User: An aspartate at the end of a helix, right beside a loop arginine, marks this site on the DUF7344 domain-containing protein from Natrarchaeobius chitinivorans. The binder is a nanobody, numbered sequentially rather than by an antibody scheme.

Target: MDAGLSTDEVLRLLSDARIRTIVTYLYDRPDATLEELAAIVATVEAARSSTIATPTDYERATVELYHSTLPRLDDHEFVSFDPDEGIVRATDVPPPVHALLGITDPQ

Starting nanobody: QVQLVESGGGLVQPGGSLRLSCAASGFDINVFNVGWFRQDPGKEREFVAALRRLGSSAAYADSVKGRFTISRDNAKNTLYLQMNNPKPEDTAVYYCARSVEFPISPPPEEYDYWGQGTQVTVSS

A model of the two together, with the target as the first chain:
């Protein structure tokens, strides 16, 4: 893997389904709000459990993203997260990461 | 309950066009990778096209590139396959399917729900 991260660190990061969803979403939408990302994460999680996301699910996703997921992505420079404004921007994620996620063809 | 229902199959002339639809229910079509496969009798299902979850990236089998276009309409929760310039070898039963995550065009066993199929026959 590129960008100064070890292969183990990248694989640990991508083992989190919320991280995979956020990075996938931002590929075509490089700017997003915390609220948008939380809505997508909650929607995906509910769909995987054959349910529909509730207001409580959205609130829980918001808390998780704000306090854990987005700071972790920011620390690894996969996103730029402004917690005061609630704005998230895609960064230059290494191309092999996008290939692993099925966004681009691997080579 | 998750369901995928194909429609729009039928007889088409070579060089014509046909659009297949796949109506999804029980889930938001935007949050899974979705795709089309086709099958000749006695053969394994063959990948045709897939559309990435949460985005617009598509993958196509080499045999259909430039002729077929995959798309979705999130408001109608429906996946489409536009088949332009079909050839006799495109004759098959076409299935839509969804995949949990990645890769965008996984093997058939990575798809968890399938439609019933719709027959496309390209006259010779």
């Amino acid at each position: 893997m590129d960008a100064g991260l070890s292969t183990d660190e990248v694989l640990r990061l991508l083992s989190d389904a919320r991280i995979r969803t956020i990075v996938t979403y931002l590929y075509d939408r490089p700017d997003a709000t915390l609220e948008e990302l939380a809505a997508i994460v909650a929607t995906v999680e509910a769909a995987r459990s054959s349910t529909i996301a509730t207001p409580t699910d959205y609130e829980r996703a918001t808390v998780e993203l704000y306090h854990s997921t987005l700071p972790r992505l920011d620390d690894h420079e996969f996103v730029s997260f402004d917690p005061d404004e609630g704005i998230v921007r895609a960064t230059d994620v290494p191309p092999p990461v996008h290939a692993l996620l099925g966004i681009t063809d691997p080579q | 309950q998750v369901q995928l229902v194909e429609s729009g199959g039928g007889l088409v002339q070579p060089g014509g066009s046909l659009r297949l639809s796949c109506a999804a229910s029980g889930f938001d079509i935007n949050v899974f990778n979705v795709g089309w496969f086709r099958q000749d009798p006695g053969k394994e299902r063959e990948f045709v096209a897939a559309l990435r979850r949460l985005g617009s990236s598509a993958a196509y089998a080499d045999s259909v590139k430039g002729r077929f276009t995959i798309s979705r309409d999130n408001a109608k929760n429906t996946l489409y396959l536009q088949m332009n310039n079909p050839k006799p070898e495109d004759t098959a039963v076409y299935y839509c399917a969804r995949s949990v995550e990645f890769p965008i065009s996984p093997p058939p066993e990575e798809y968890d729900y399938w439609g019933q199929g719709t027959q496309v026959t390209v006259s010779s």

How do they meet?

Expert: The structures here are computed, so every effect on binding is a prediction, not a measurement. That aspartate, target D28, pairs with R52 and hydrogen-bonds to S56 in the binder's CDR2, while neighboring L54 rests on target T24, Y25 and I40. CDR1 touches target V44 and A47. In CDR3, binder E101 forms salt bridges with target R20 and R48.

User: Would S57W, in CDR2, change how the nanobody binds?

Expert: Yes, it is predicted to bind more strongly. Serine only grazes target I103, whereas tryptophan lies against target Y27, I103 and T104. The added surface probably outweighs a lost hydrogen bond from binder R52 to the target's T24 backbone. This mutant becomes the working design.

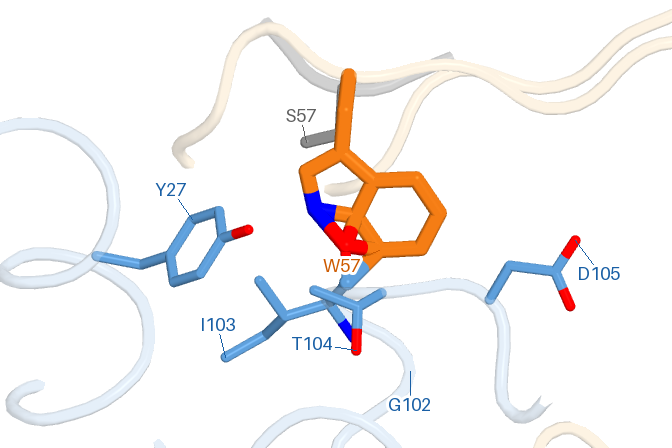
S57W near target Y27, I103 and T104, with the old side chain gray, the new one orange and target residues blue. These views use one predicted model apiece and draw its polar contacts as dashes; the text follows the consensus of the predictions, so the two can differ.

User: If P103V were built on that, would it beat the working design?

Expert: Probably not; it is expected to fall far short. This CDR3 proline has no stable contact with the target, yet the valine mutant cannot be placed reliably. Proline restricts the backbone, so it may help shape the loop.

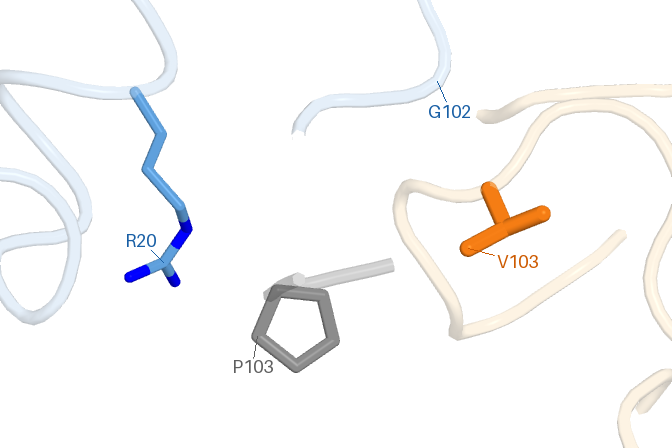
P103V overlaid on the earlier pose, near target R20 and G102.

User: Can I104W/S105V, further along CDR3, be regarded as beneficial?

Expert: No, it is predicted to be strongly detrimental. Neither original residue holds the target steadily, and the bulkier pair yields no dependable complex, so contacts cannot explain the loss.

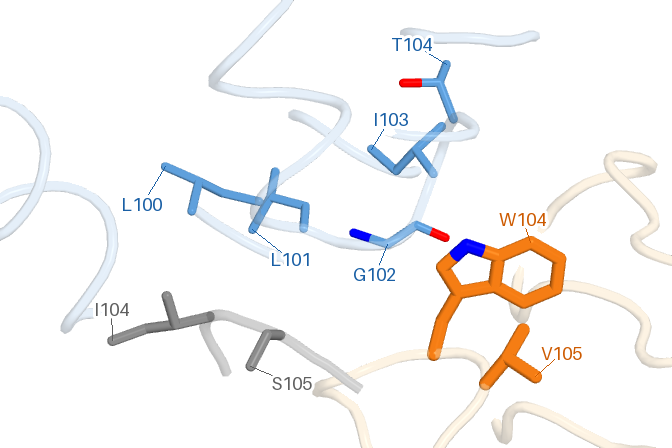
I104W/S105V overlaid on the earlier pose, beside target L100 through T104.

User: Would F32W/R53N make any difference to binding?

Expert: Yes, the prediction is much weaker binding. In CDR1, F32 leans on target A47; in CDR2, R53 hydrogen-bonds to target T21 but sits near the like charge of target R48. Asparagine removes that charge, but no convincing arrangement emerges, and either substitution could be responsible.

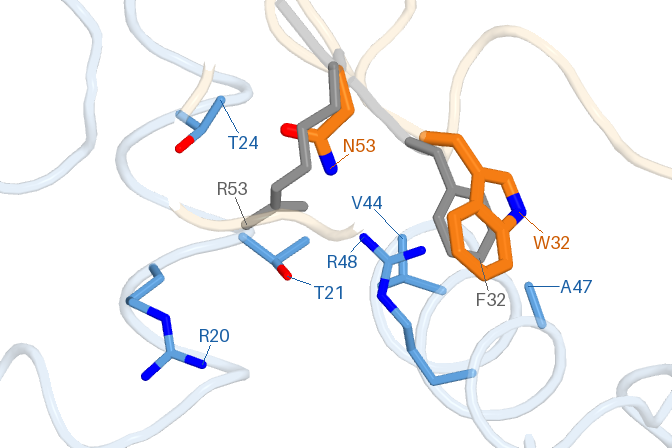
F32W/R53N near target T21, A47 and R48.

User: Would a mutant with only R53Y outdo the working design?

Expert: Probably not; it is modelled as far worse. Tyrosine could in principle hydrogen-bond to target T21 without repelling target R48, but this mutant finds no trustworthy pose. Removing the charge is evidently not sufficient.

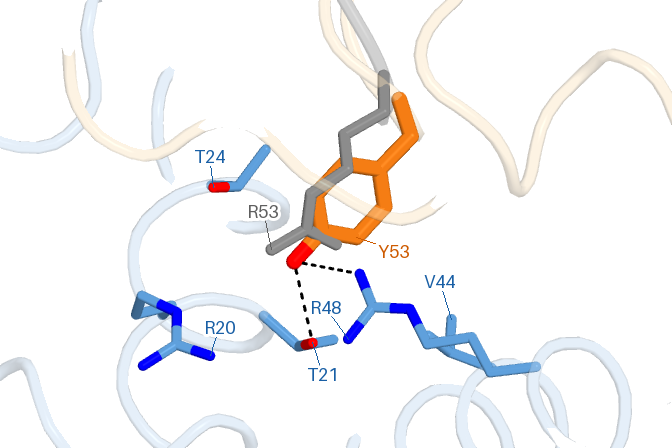
R53Y near target T21, T24, V44 and R48.

User: Does R53S/P103W count as helpful?

Expert: No, it is expected to be very harmful. Serine shortens the side chain that reaches target T21, and tryptophan replaces the CDR3 proline. The complex is too uncertain to show new contacts or separate the two effects.

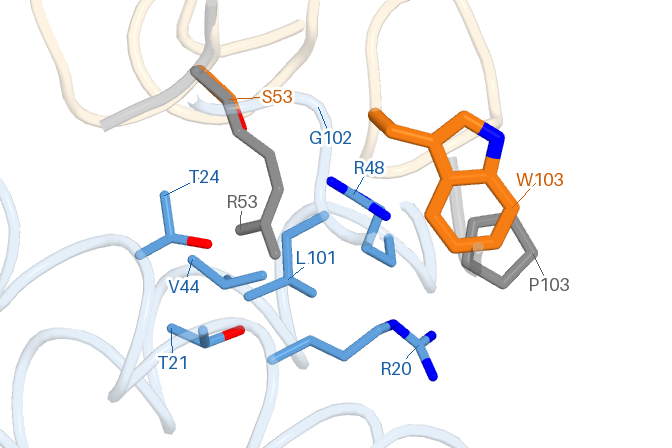
R53S/P103W near target R20, T21 and L101.

User: Would V31L/R53Y bind any differently from the working design?

Expert: Yes, far more strongly, according to the prediction. The nanobody shifts. In CDR1, V31 rests on target V44, whereas L31 reaches target T43 and A47, and its backbone hydrogen-bonds to target R48. Binder Y53 now covers target T21, T24 and V44, hydrogen-bonding to both the side chain and backbone of T21.

Binder R52 also gains hydrogen bonds to target T24 and the L101 backbone, although binder L54 leaves target T24 and binder W57 leaves target I103. Since R53Y alone fares badly, leucine may permit a placement that suits the ring; V31L alone is untested. Both substitutions join S57W in the working design.

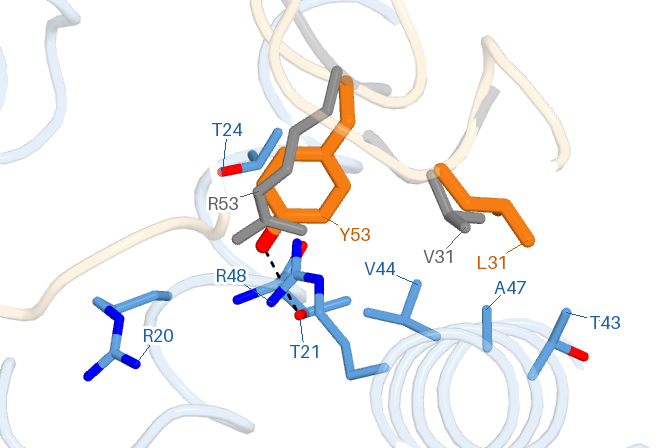
V31L/R53Y among target T21, T24, T43, V44, A47 and R48.

User: Would adding R52K/V100D improve on that?

Expert: Probably not; it is computed to lag far behind. Lysine keeps the bond to the target's L101 backbone but loses the one to target T24. In CDR3, D100 touches target R48 as valine does, without forming a salt bridge. The pose moves, and binder W57 trades target L101 for I103. The pairing leaves the cause open.

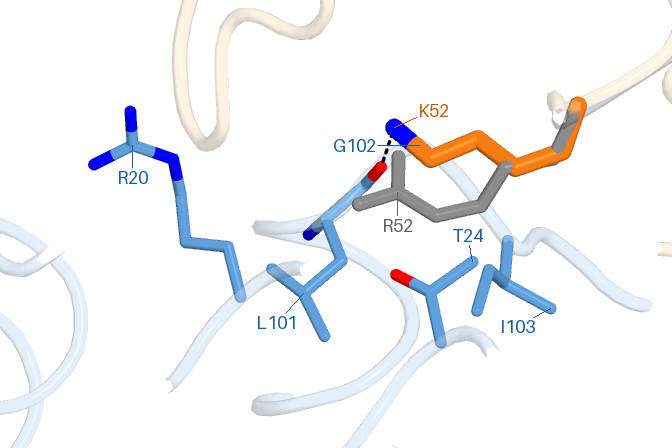
R52K near target T24, L101 and I103.

User: Is Y53F/L54K beneficial for engaging the target?

Expert: No, it is predicted to be severely detrimental, with no credible pose. Phenylalanine lacks the hydroxyl available for bonding to target T21. Lysine brings charge to where leucine nestles against target Y25, I40 and V44, close to target R29. Either could plausibly hurt.

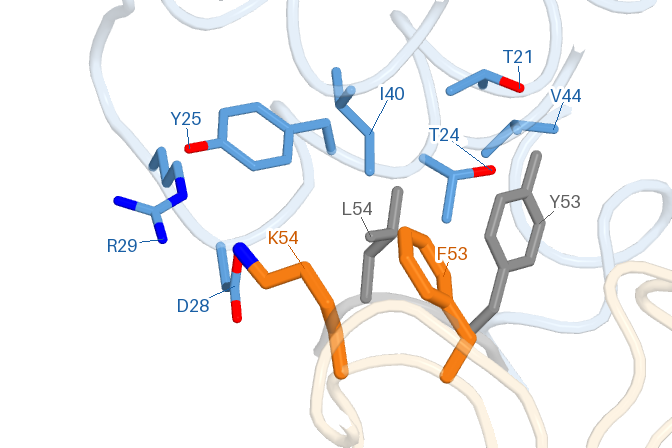
Y53F/L54K near target T21, Y25, R29, I40 and V44.

User: Would R52K/P103Q alter binding?

Expert: No, it is expected to bind essentially the same. K52 again lacks the hydrogen bond to target T24. Where proline merely brushes target L100, Q103 bonds to that residue's backbone and touches target G102, perhaps compensating. In the shifted pose, binder W57 exchanges target H98 and L101 for I103 and T104. The working design stays.

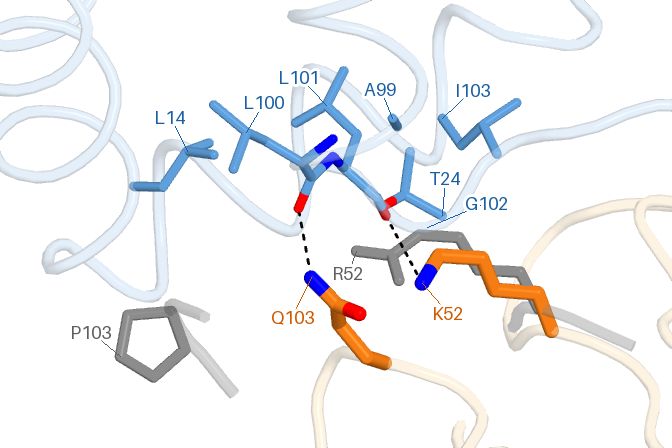
R52K/P103Q near target T24, L100, L101 and G102.

User: Would R52K/I104V come out ahead of the working design?

Expert: Probably not; the prediction puts it far behind. Isoleucine skims target L100, while V104 settles against target G102, and binder Y53 picks up target R48. These gains apparently do not offset K52 losing the bond to target T24 and binder W57 sliding from target H98 and L101 to I103.

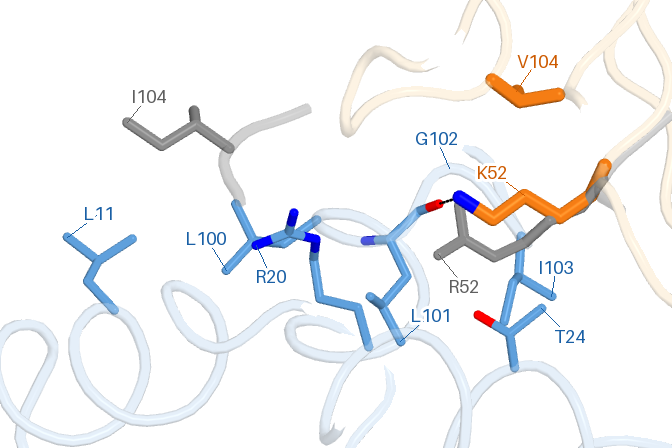
R52K/I104V near target T24, L100 and G102.

User: Can S56H/E101Q be considered an advantage?

Expert: No, it is modelled as a large setback, without a reliable complex. Histidine replaces a small serine that hydrogen-bonds to target D28 through both backbone and side chain. Glutamine removes the charge that pairs with target R20. Two polar anchors change together, so neither can be singled out.

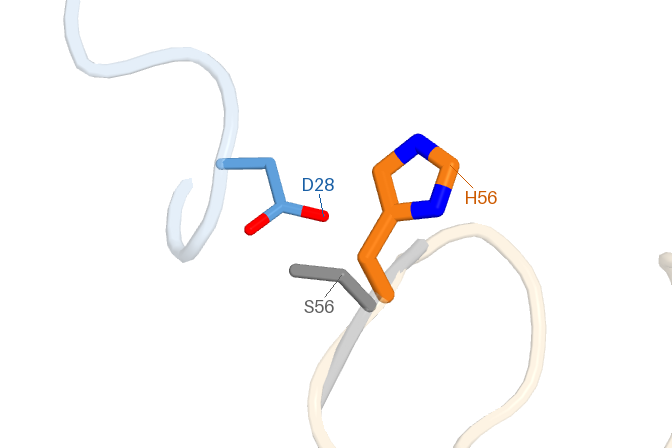
S56H overlaid on the earlier pose, beside target D28.

User: Would W57R/P103Y affect how tightly it binds?

Expert: Yes, it is predicted to bind much more weakly. R57 keeps target Y27, touches I103 and gains a salt bridge to D28, but gives up tryptophan's contacts with target H98 and L101 as the pose shifts. Y103, like proline, hardly reaches target L100. The new ion pair may be a poor trade for the broad ring, though tyrosine could also contribute.

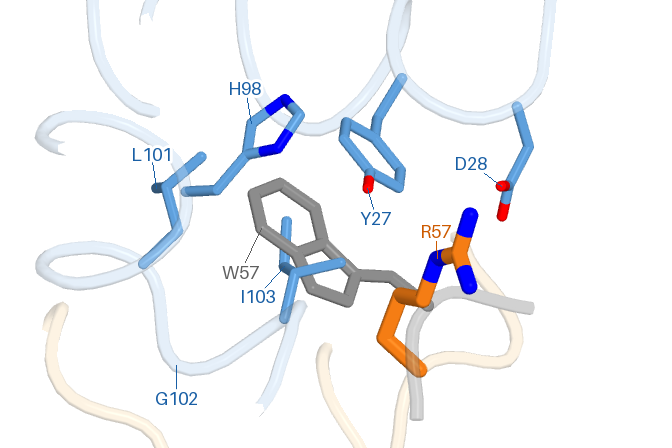
W57R near target Y27, D28, H98 and L101.

User: If V100D/I104V were made, would it surpass the working design?

Expert: Probably not; they are expected to be even. D100 stays against target R48 and adds a hydrogen bond from its own backbone, while V104 only skims the target's surface around L100 and G102. The working design is unchanged. Tolerance of this pair casts suspicion on R52K in the earlier mutants containing either substitution.

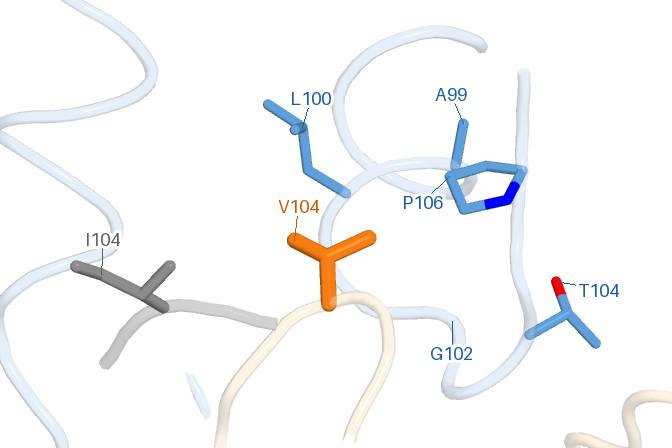
I104V near target A99, L100 and G102, with the old binder overlaid on the new pose.

User: Is R52K beneficial on its own?

Expert: No, it is predicted to be strongly detrimental. Arginine's branched tip bonds to both target T24 and the L101 backbone; lysine keeps only the latter. The nanobody moves, its L54 leaves target Y25, and its W57 swaps target H98 and L101 for I103. Arginine's double attachment probably steadies the pose, although the P103Q pairing shows that its loss can be offset.

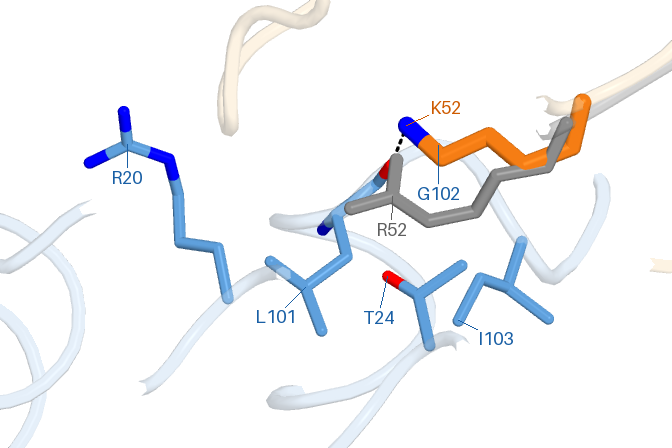
R52K near target T24, L101 and I103.

User: Would P103Q by itself bind differently?

Expert: Yes, more weakly in the model. The pose shifts, and glutamine only brushes target L100 and L101, without the hydrogen bond it makes alongside K52. It may sacrifice proline's rigidity for little return. Two individually harmful substitutions thus break even together, so their effects are not additive.

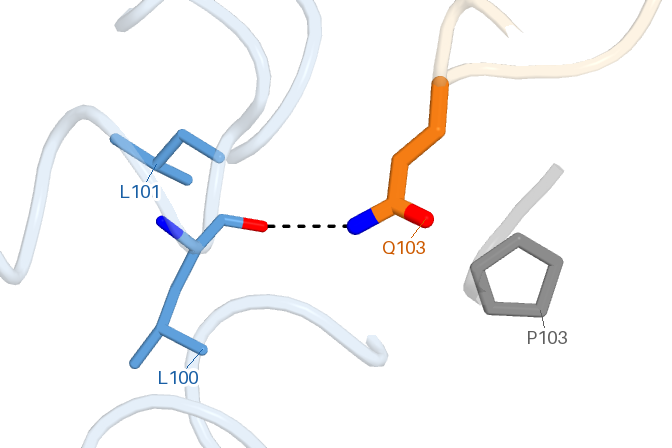
P103Q near target L100 and L101, with the old binder overlaid on the new pose.

User: Would E101G, in CDR3, beat the working design?

Expert: Probably not; it is expected to fall short. Glycine forfeits the salt bridge to target R20 and makes no lasting contact. Binder F102 gains target L14, apparently too little to make up for the lost charge pair and a possibly looser loop.

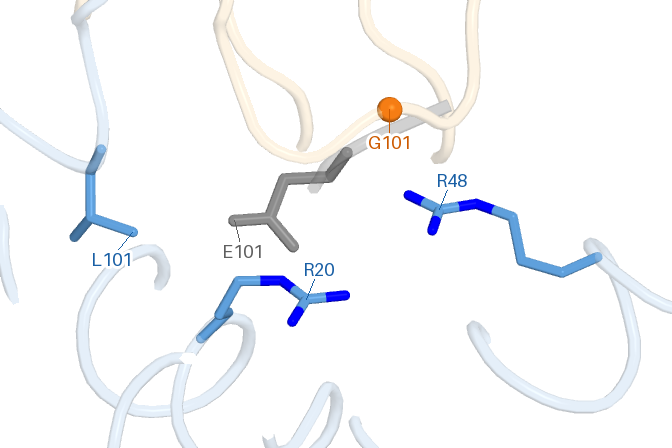
E101G near target R20, R48 and L101.

User: Can G55P, in CDR2, be regarded as beneficial?

Expert: No, it is predicted to be highly detrimental, with no dependable placement. Glycine scarcely touches target D28, but it lies between binder L54 and S56, which both engage the target. Proline may forbid the backbone shape they need.

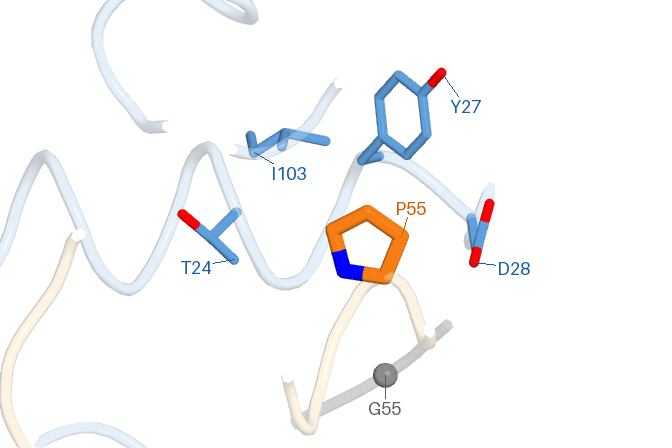
G55P near target T24, Y27 and D28.

User: Which design is best overall?

Expert: V31L/R53Y/S57W, predicted to bind far better than the starting nanobody, with moderate confidence in its modelled interface.

Final nanobody: QVQLVESGGGLVQPGGSLRLSCAASGFDINLFNVGWFRQDPGKEREFVAALRYLGSWAAYADSVKGRFTISRDNAKNTLYLQMNNPKPEDTAVYYCARSVEFPISPPPEEYDYWGQGTQVTVSS

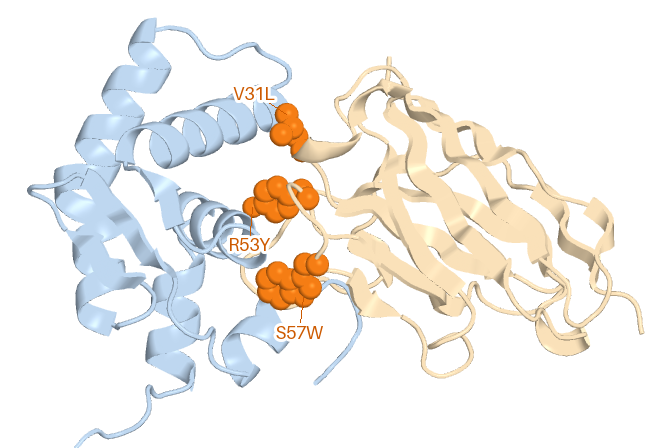
The final complex, with the target pale blue, the binder pale orange and the changed side chains as orange spheres.

User: What does this target want from a binder?

Expert: The predictions favor an interface centered on CDR2: arginine at 52 linking target T24 and L101, tyrosine at 53 bonding to target T21, and tryptophan at 57 spanning target Y27, H98 and L101. The tyrosine is favored together with leucine at 31, against target T43 and A47. Glutamate at 101 supplies a negative partner for target R20. Leucine at 54 on the hydrophobic patch and serine at 56 beside target D28 also look worth keeping, though neither is changed alone.

The models argue against lysine alone at 52, proline at 55 and removing the acid at 101. They also discourage replacing proline at 103 by itself, even though it makes little contact. Substitutions are best judged in combination, because the same side chain can fare very differently when another change shifts the pose.